# Mutating a nanobody against a cyanobacterial RCK C-terminal domain

The target is an RCK C-terminal domain-containing protein from unclassified Synechococcaceae, possibly just one domain of it.

Target sequence: MKDIAPVTMQVWIQPHSLYAGKRLSDIPLPEGCYLLGLVRDHRLLEDNSDLEIEINDYILAVALDPTHTAHLDSVLKRIEKHIEMTGAE

Starting nanobody, numbered sequentially along the chain: QVQLQESGGGLVQPGGSLRLSCAASGLTSGIKIMSWYRQAPGKERELVATTRLSSGSTQYADSVKGRFTISRDNAKNTVSLQMNSLKPEDTAVYYCNLLEYVELEVSFYWGQGTQVTVSS

Computed backbone of the complex, before any changes:
């Protein structure tokens, strides 16, 4: 059996990212995916549960099985969506 | 060179306990996450438990929560998996994994595996 080939990614946190101002632990990761840390101001910040995500960070993550890569990518790239307001109670 | 050596596997009756250990050597200052995986015959390898070395925080597969406990012993460079209330479904080869993160690069290292068999 061959070793599993993990897939790593860096995802830029844009101004409207769902995760700006959240902690790394707030990200709803797919099964078998993990956060490694952040790159901020060209510096690597090691992954721990206390890291707060800021605009222009790059989130560094890994999927242990390449079949989870697309799901992980879509989760990390979620953005704030406007909420339609028409006078709801 | 990073080397991982698992131990503690064996044959045990249902309801029994085993303690797996993974001794790491050849480490750099970049060790971050150690995990246990398992692979039953004809099934895909699955994550069982993980621990972050810096914080000691842990994560478990739902199928083992409340029965398995991952822990670290920094004095021995060892991560252990205490397995209680074992079931036949826990029968698998258990692998230790180290994720090392250095200079924006991630490396995985695997042990050779240790067999756990739960059978009457």
């Amino acid at each position: 059996m061959k070793d599993i080939a993990p897939v790593t990614m860096q995802v830029w946190i844009q101004p409207h990212s769902l995760y700006a101002g959240k902690r790394l632990s707030d990200i709803p990761l797919p099964e078998g995916c993990y956060l490694l840390g952040l790159v901020r101001d060209h510096r690597l910040l090691e992954d721990n549960s206390d890291l707060e995500i800021e605009i222009n960070d790059y989130i560094l993550a890994v999927a242990l099985d390449p079949t989870h890569t697309a799901h992980l990518d879509s989760v990390l790239k979620r953005i704030e969506k406007h909420i339609e307001m028409t006078g709801a109670e | 060179q990073v080397q991982l050596q698992e131990s503690g596997g064996g044959l045990v009756q249902p309801g029994g306990s085993l303690r797996l250990s993974c001794a790491a050597s050849g480490l750099t200052s970049g060790i971050k996450i150690m995990s246990w995986y398992r692979q039953a015959p004809g099934k895909e390898r699955e994550l069982v438990a993980t621990t972050r070395l810096s914080s000691g925080s842990t994560q478990y597969a739902d199928s083992v929560k409340g029965r398995f406990t991952i822990s670290r012993d920094n004095a021995k460079n060892t991560v252990s998996l205490q397995m209680n209330s074992l079931k036949p479904e826990d029968t698998a080869v258990y692998y230790c994994n180290l994720l090392e993160y250095v200079e924006l690069e991630v490396s995985f290292y695997w042990g050779q595996g240790t067999q756990v068999t739960v059978s009457s």

All structures and binding effects here are computed predictions, not laboratory measurements.

## 1. F108→Y

F108, in the binder's CDR3, rests against target P6. Adding a hydroxyl to its ring leaves predicted affinity about the same. The variant cannot be placed reliably on the target, so the hydroxyl's role is unknown. The starting nanobody remains the parent sequence.

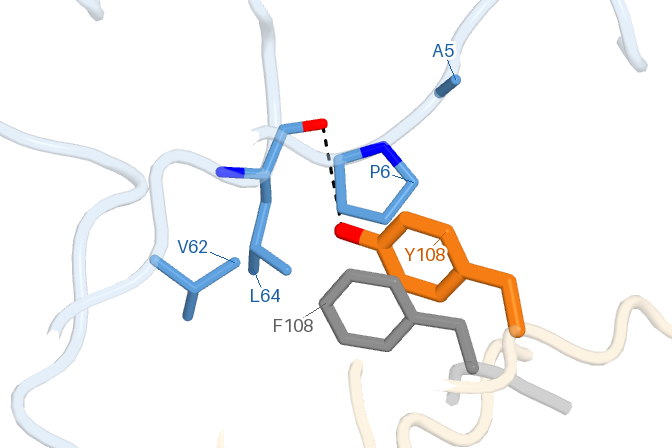
F108→Y near target P6, V62 and L64, with the old side chain gray, the new one orange and target residues blue. Each close-up shows one of several predicted models, with close polar atoms joined by dashes; some don't hold up in repeat predictions, and the text doesn't count them.

## 2. I33→R, S54→L, L99→R

In the binder, I33 (CDR1) grazes target L36, S54 (CDR2) has no consistent partner, and L99 (CDR3) lies against target V62. The design comes out behind in the prediction, with no dependable binding pose. Charged arginines plausibly suit these greasy neighbors poorly, though no single mutation can be blamed.

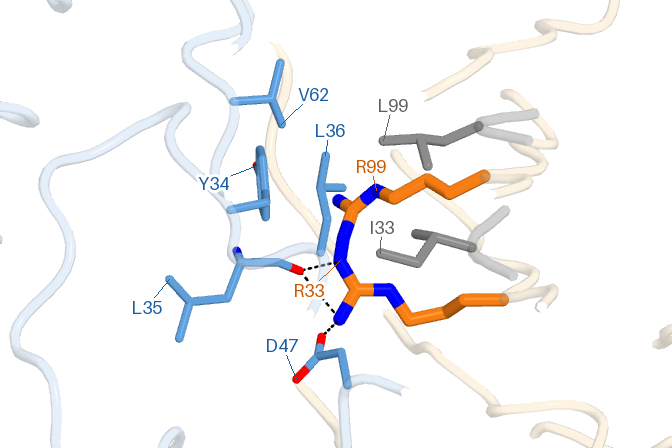
I33→R and L99→R with target Y34, L36, D47 and V62.

## 3. K32→H

The binder's K32, in CDR1, makes no lasting contact with the target. Histidine here makes little difference to predicted affinity. It finds no partner either, which probably explains the indifference.

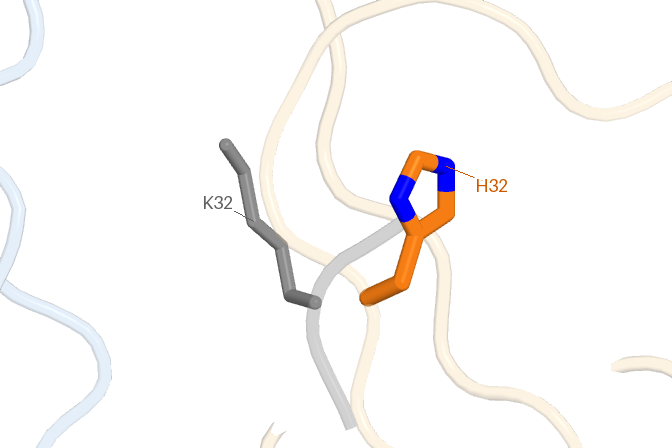
K32→H, with the old binder laid onto the new pose and no target residue close enough to draw.

## 4. I33→P, L99→R, L104→I

Binder I33 and L99 meet target L36 and V62, while L104, in CDR3, brushes target Q10, V39 and L44. These mutations are expected to reduce affinity, and the binder's placement becomes uncertain. Proline may distort the backbone, or arginine may again put charge against a nonpolar surface.

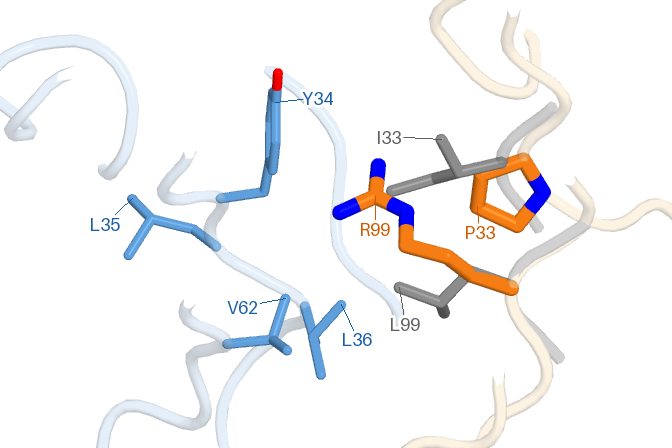
L99→R and I33→P overlaid on the earlier pose, near target L36 and V62.

## 5. R52→Y, Q59→P, F108→R

In CDR2, R52 hydrogen-bonds to the backbone of target L35 and Q59 leans on target Y34. Binder F108 covers target P6. The prediction puts this design behind the parent sequence, and no trustworthy pose emerges. Losing arginine's hydrogen bond, forcing in a proline and adding charge beside P6 are all possible causes.

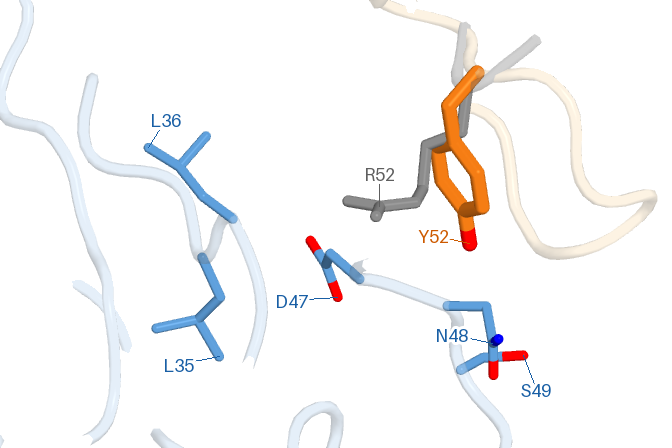
R52→Y overlaid on the earlier pose, near target L35, L36 and D47.

## 6. L99→E

Here the binder's L99, which contacts target V62, changes alone. Glutamate is expected to reduce affinity. There is no reliable pose to inspect, but burying a carboxylate against valine would cost it its water with no compensating partner.

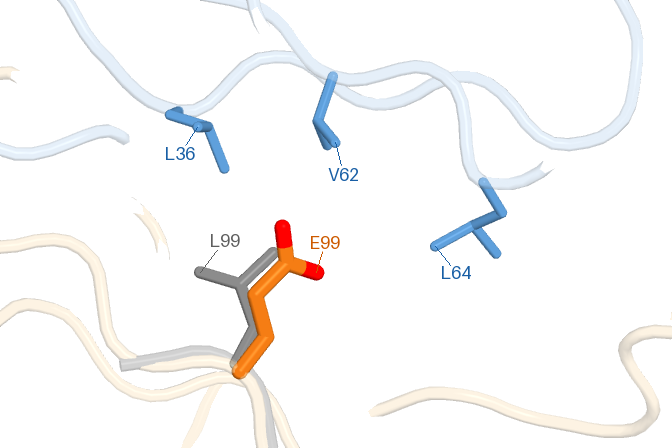
L99→E overlaid on the earlier pose, near target L36, V62 and L64.

## 7. I33→V, T50→I, L99→V

Binder I33 skims target L36, T50 (CDR2) sits against target Y34, and L99 meets target V62. The combination comes out behind in the prediction, and its pose is unresolved. The shorter valines may leave gaps, and isoleucine removes T50's hydroxyl, but these effects cannot be separated.

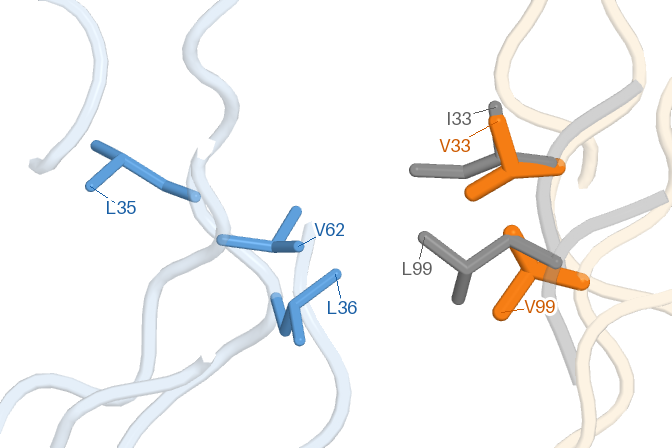
L99→V and I33→V overlaid on the earlier pose, near target L35, L36 and V62.

## 8. Q59→W, Y101→L, V106→L

Binder Q59 touches target Y34. In CDR3, Y101 lies on target L44 and L60, and V106 on target T8. Predicted affinity is essentially unchanged. W59 moves to target E31 and G32, L101 adds L36 to its partners, and L106 stays on T8. Either each swap is tolerated or gains and losses cancel, and none is kept.

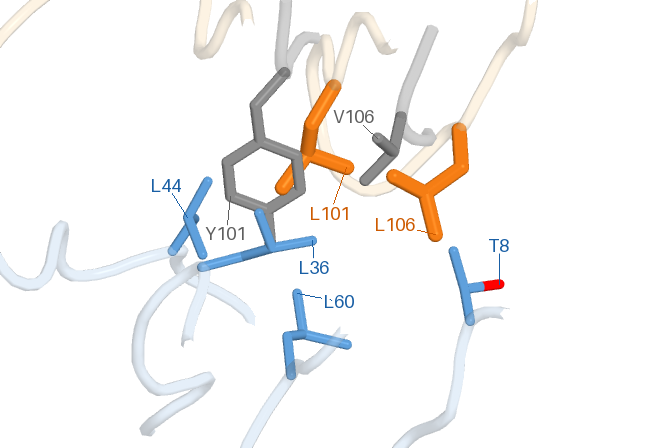
Y101→L and V106→L with target T8, L36, L44 and L60.

## 9. K32→H, I33→F, L99→V

Binder K32 has no regular partner, I33 lightly touches target L36, and L99 rests on target V62. Affinity is expected to fall, and the complex is not modelled convincingly. Since K32→H alone was neutral, the bulky F33 or the shortened V99 is the likelier cause.

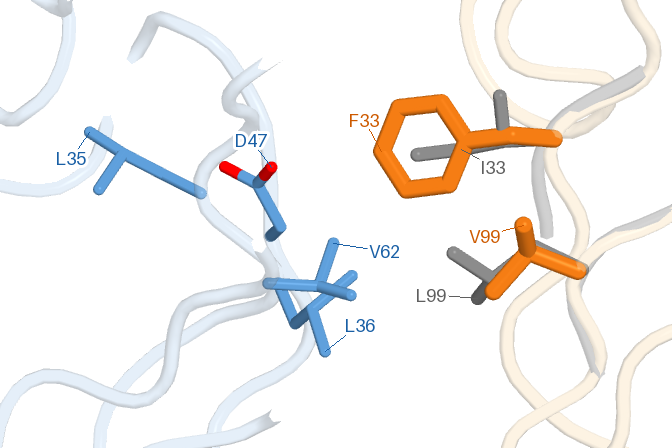
I33→F and L99→V overlaid on the earlier pose, near target L36, D47 and V62.

## 10. S57→N, V106→L, F108→Q

Binder S57, in CDR2, has no stable contact, while V106 and F108 lie on target T8 and P6. This design comes out far ahead in the prediction and becomes the parent sequence.

N57 nestles against target Y34 and forms a backbone hydrogen bond with it. L106 spans P6 and T8. Q108 stays on P6 and hydrogen-bonds to the backbone of target I4, which phenylalanine's side chain cannot do. Elsewhere, binder Y37 reaches I4, and R52 and Q59 gain hydrogen bonds to the backbones of target L36 and C33, respectively. The whole interface seems to settle, but the credit belongs to the mutations as a group.

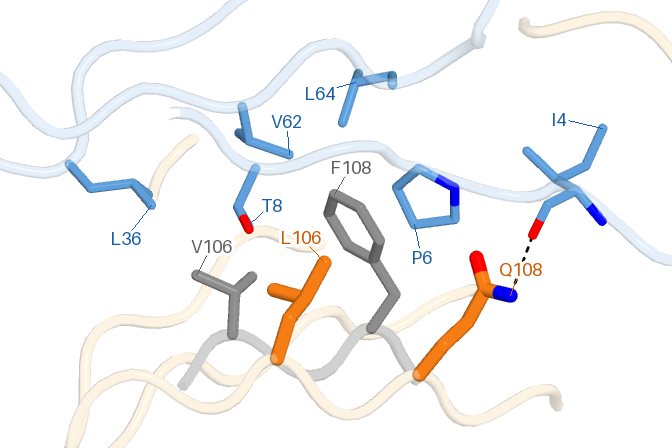
F108→Q and V106→L with target I4, P6 and T8.

## 11. L99→I

In the new parent sequence, binder L99 sits against target P6. Its isomer comes out behind in the prediction. I99 still touches P6, so the contacts do not explain the drop. Branching closer to the backbone may fit less well.

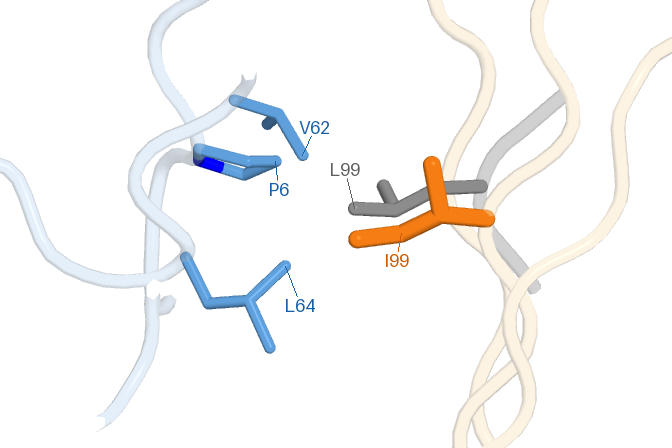
L99→I with target P6, V62 and L64.

## 12. R52→Q

Binder R52 now lies against target Y34, L36 and D47, with a hydrogen bond to L36's backbone and a salt bridge to D47. Glutamine is expected to reduce affinity. It keeps only the Y34 contact, and the loss of a like-charge encounter between binder D62 and target E31 does not make up for that. The position probably needs both reach and positive charge.

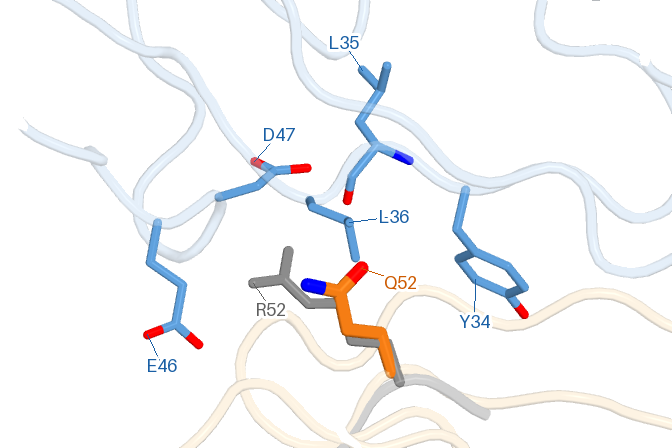
R52→Q with target Y34, L36 and D47.

## 13. S54→T

Binder S54 now hydrogen-bonds to N48, in a target loop. With threonine, the design finishes about level in the prediction. T54 only grazes N48, and binder R52 loses its bond to target L36's backbone, so neither bond looks decisive. Serine stays.

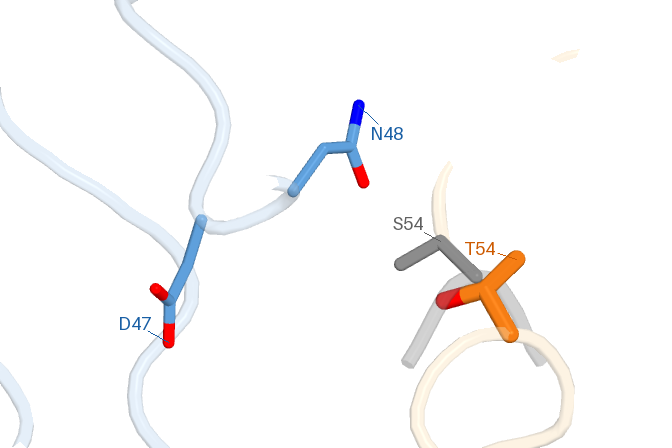
S54→T with target D47 and N48.

## 14. Y101→F

Binder Y101 rests on target T8, L36, L44 and L60, a largely hydrophobic strand surface. Removing its hydroxyl is expected to enhance affinity, and the mutation joins the parent sequence. F101 contacts T8, L36 and V62, while binder L104 picks up L60. A plain ring likely suits this patch because it buries no polar group.

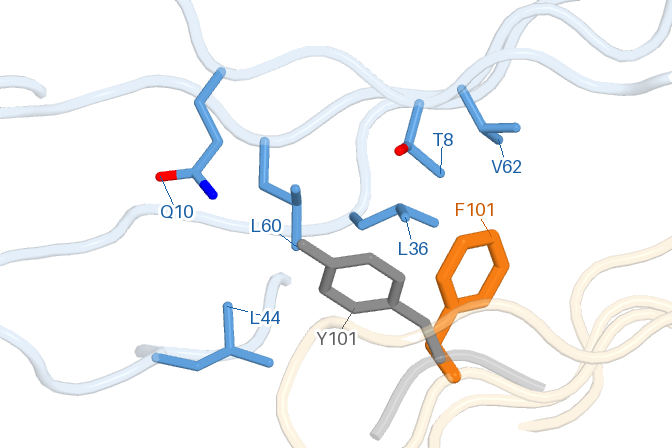
Y101→F with target T8, L36, L44, L60 and V62.

## 15. R52→K, S54→E, L99→F

In this parent sequence, binder R52 touches target Y34 and bonds to L35's backbone, without a salt bridge. S54 skims target N48, and L99 meets target P6. The design comes out behind in the prediction.

K52 keeps arginine's contacts and adds a salt bridge and a bond to the backbone of target D47. E54 still only skims N48. F99 spreads over target P6, V62 and L64, while binder F101 trades T8 and V62 for L60, and L104 loses L60. The larger ring may crowd CDR3, or E54 may be unwelcome near the acidic D47.

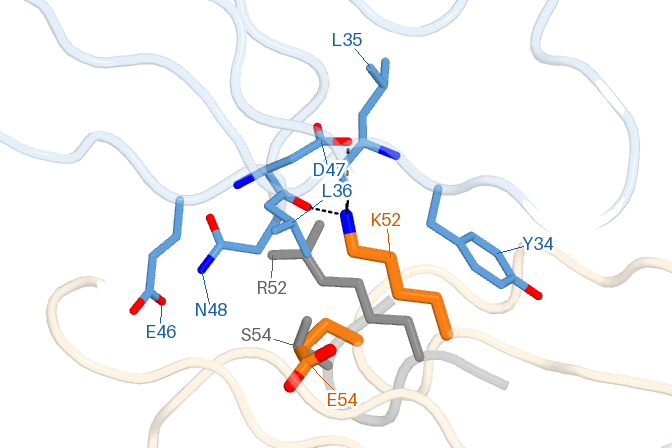
R52→K and S54→E with target Y34, L35, D47 and N48.

## 16. R52→K

This time binder R52, with its Y34 contact and L35 backbone bond, changes alone. Lysine comes out ahead in the prediction and is carried forward. It preserves both interactions and forms a salt bridge with target D47, the probable source of the gain. Binder F101 also shifts from target V62 to L60, which L104 releases. The previous design's loss therefore points to S54→E, L99→F or both.

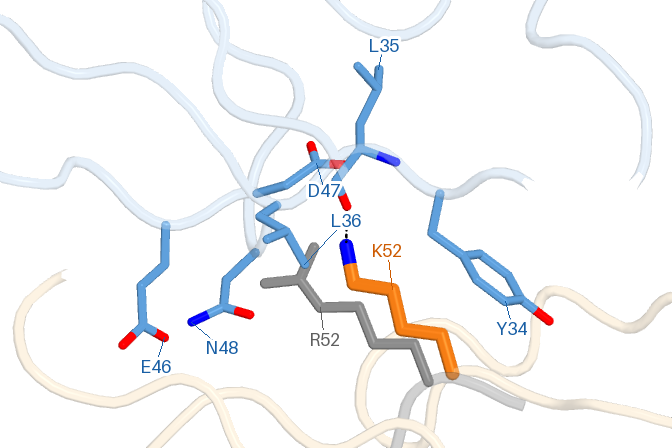
R52→K with target Y34, L35 and D47.

## 17. S55→T

Binder S55, in CDR2, has no persistent target contact. Predicted affinity hardly moves with threonine. T55 just brushes target D47, apparently too lightly to matter, and the parent sequence stands.

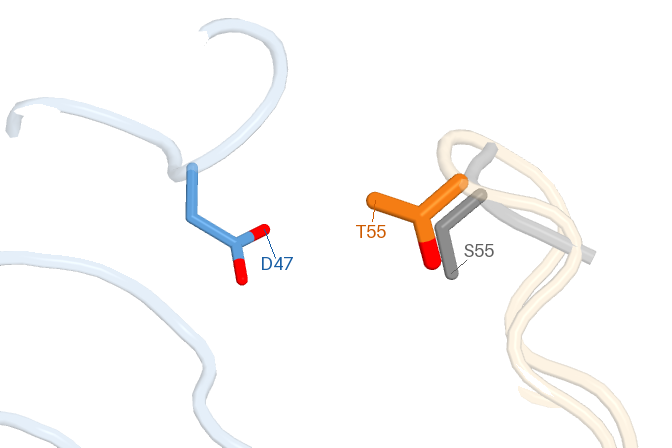
S55→T beside target D47.

## 18. Q108→L

Binder Q108 lies on target P6 and hydrogen-bonds to the backbone of target I4. Leucine is expected to reduce affinity. It touches both residues but cannot make that bond, suggesting that the amide is worth more here than extra hydrophobic contact.

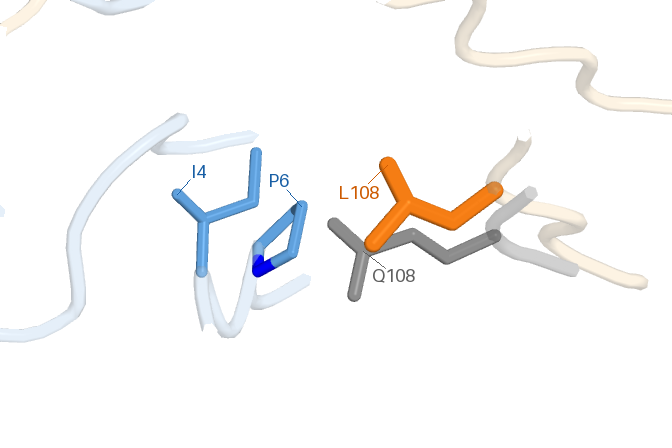
Q108→L with target I4 and P6.

## What the predictions favor

Design 16 is the best overall, carrying R52→K, S57→N, Y101→F, V106→L and F108→Q. It comes out far ahead of the starting nanobody in the prediction, with a confidently modelled interface.

Final sequence: QVQLQESGGGLVQPGGSLRLSCAASGLTSGIKIMSWYRQAPGKERELVATTKLSSGNTQYADSVKGRFTISRDNAKNTVSLQMNSLKPEDTAVYYCNLLEFVELELSQYWGQGTQVTVSS

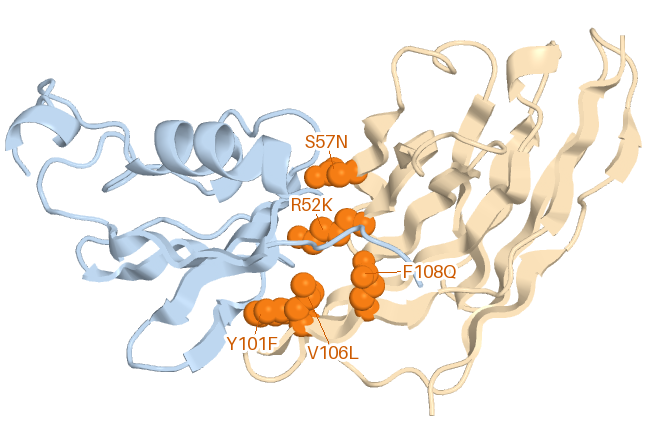
The final complex, with the target pale blue, the binder pale orange and the mutated side chains as orange spheres.

The predictions favor a CDR2 that hydrogen-bonds along the target's G32 to L35 stretch. Binder T50, T51 and N57 form backbone bonds with target Y34, and Q59 bonds to the backbones of G32 and C33. Position 52 does best with a positive side chain that reaches target D47, with lysine ahead of arginine.

CDR3 supplies the hydrophobic fit: F101 on target T8, L36, L44 and L60, L106 on P6 and T8, and L99 on P6. At 108, glutamine combines P6 contact with a bond to the backbone of target I4, a residue that framework Y37, R45 and W110 also contact. N57 and L106 arrived together with Q108, so their individual worth is uncertain.

Avoid replacing L99, since every design that does so falls behind in the prediction, including the single changes to glutamate and isoleucine. Also avoid glutamine at 52, leucine at 108 and tyrosine's hydroxyl at 101. Modest swaps at binder positions 32, 54 and 55 offer little predicted benefit.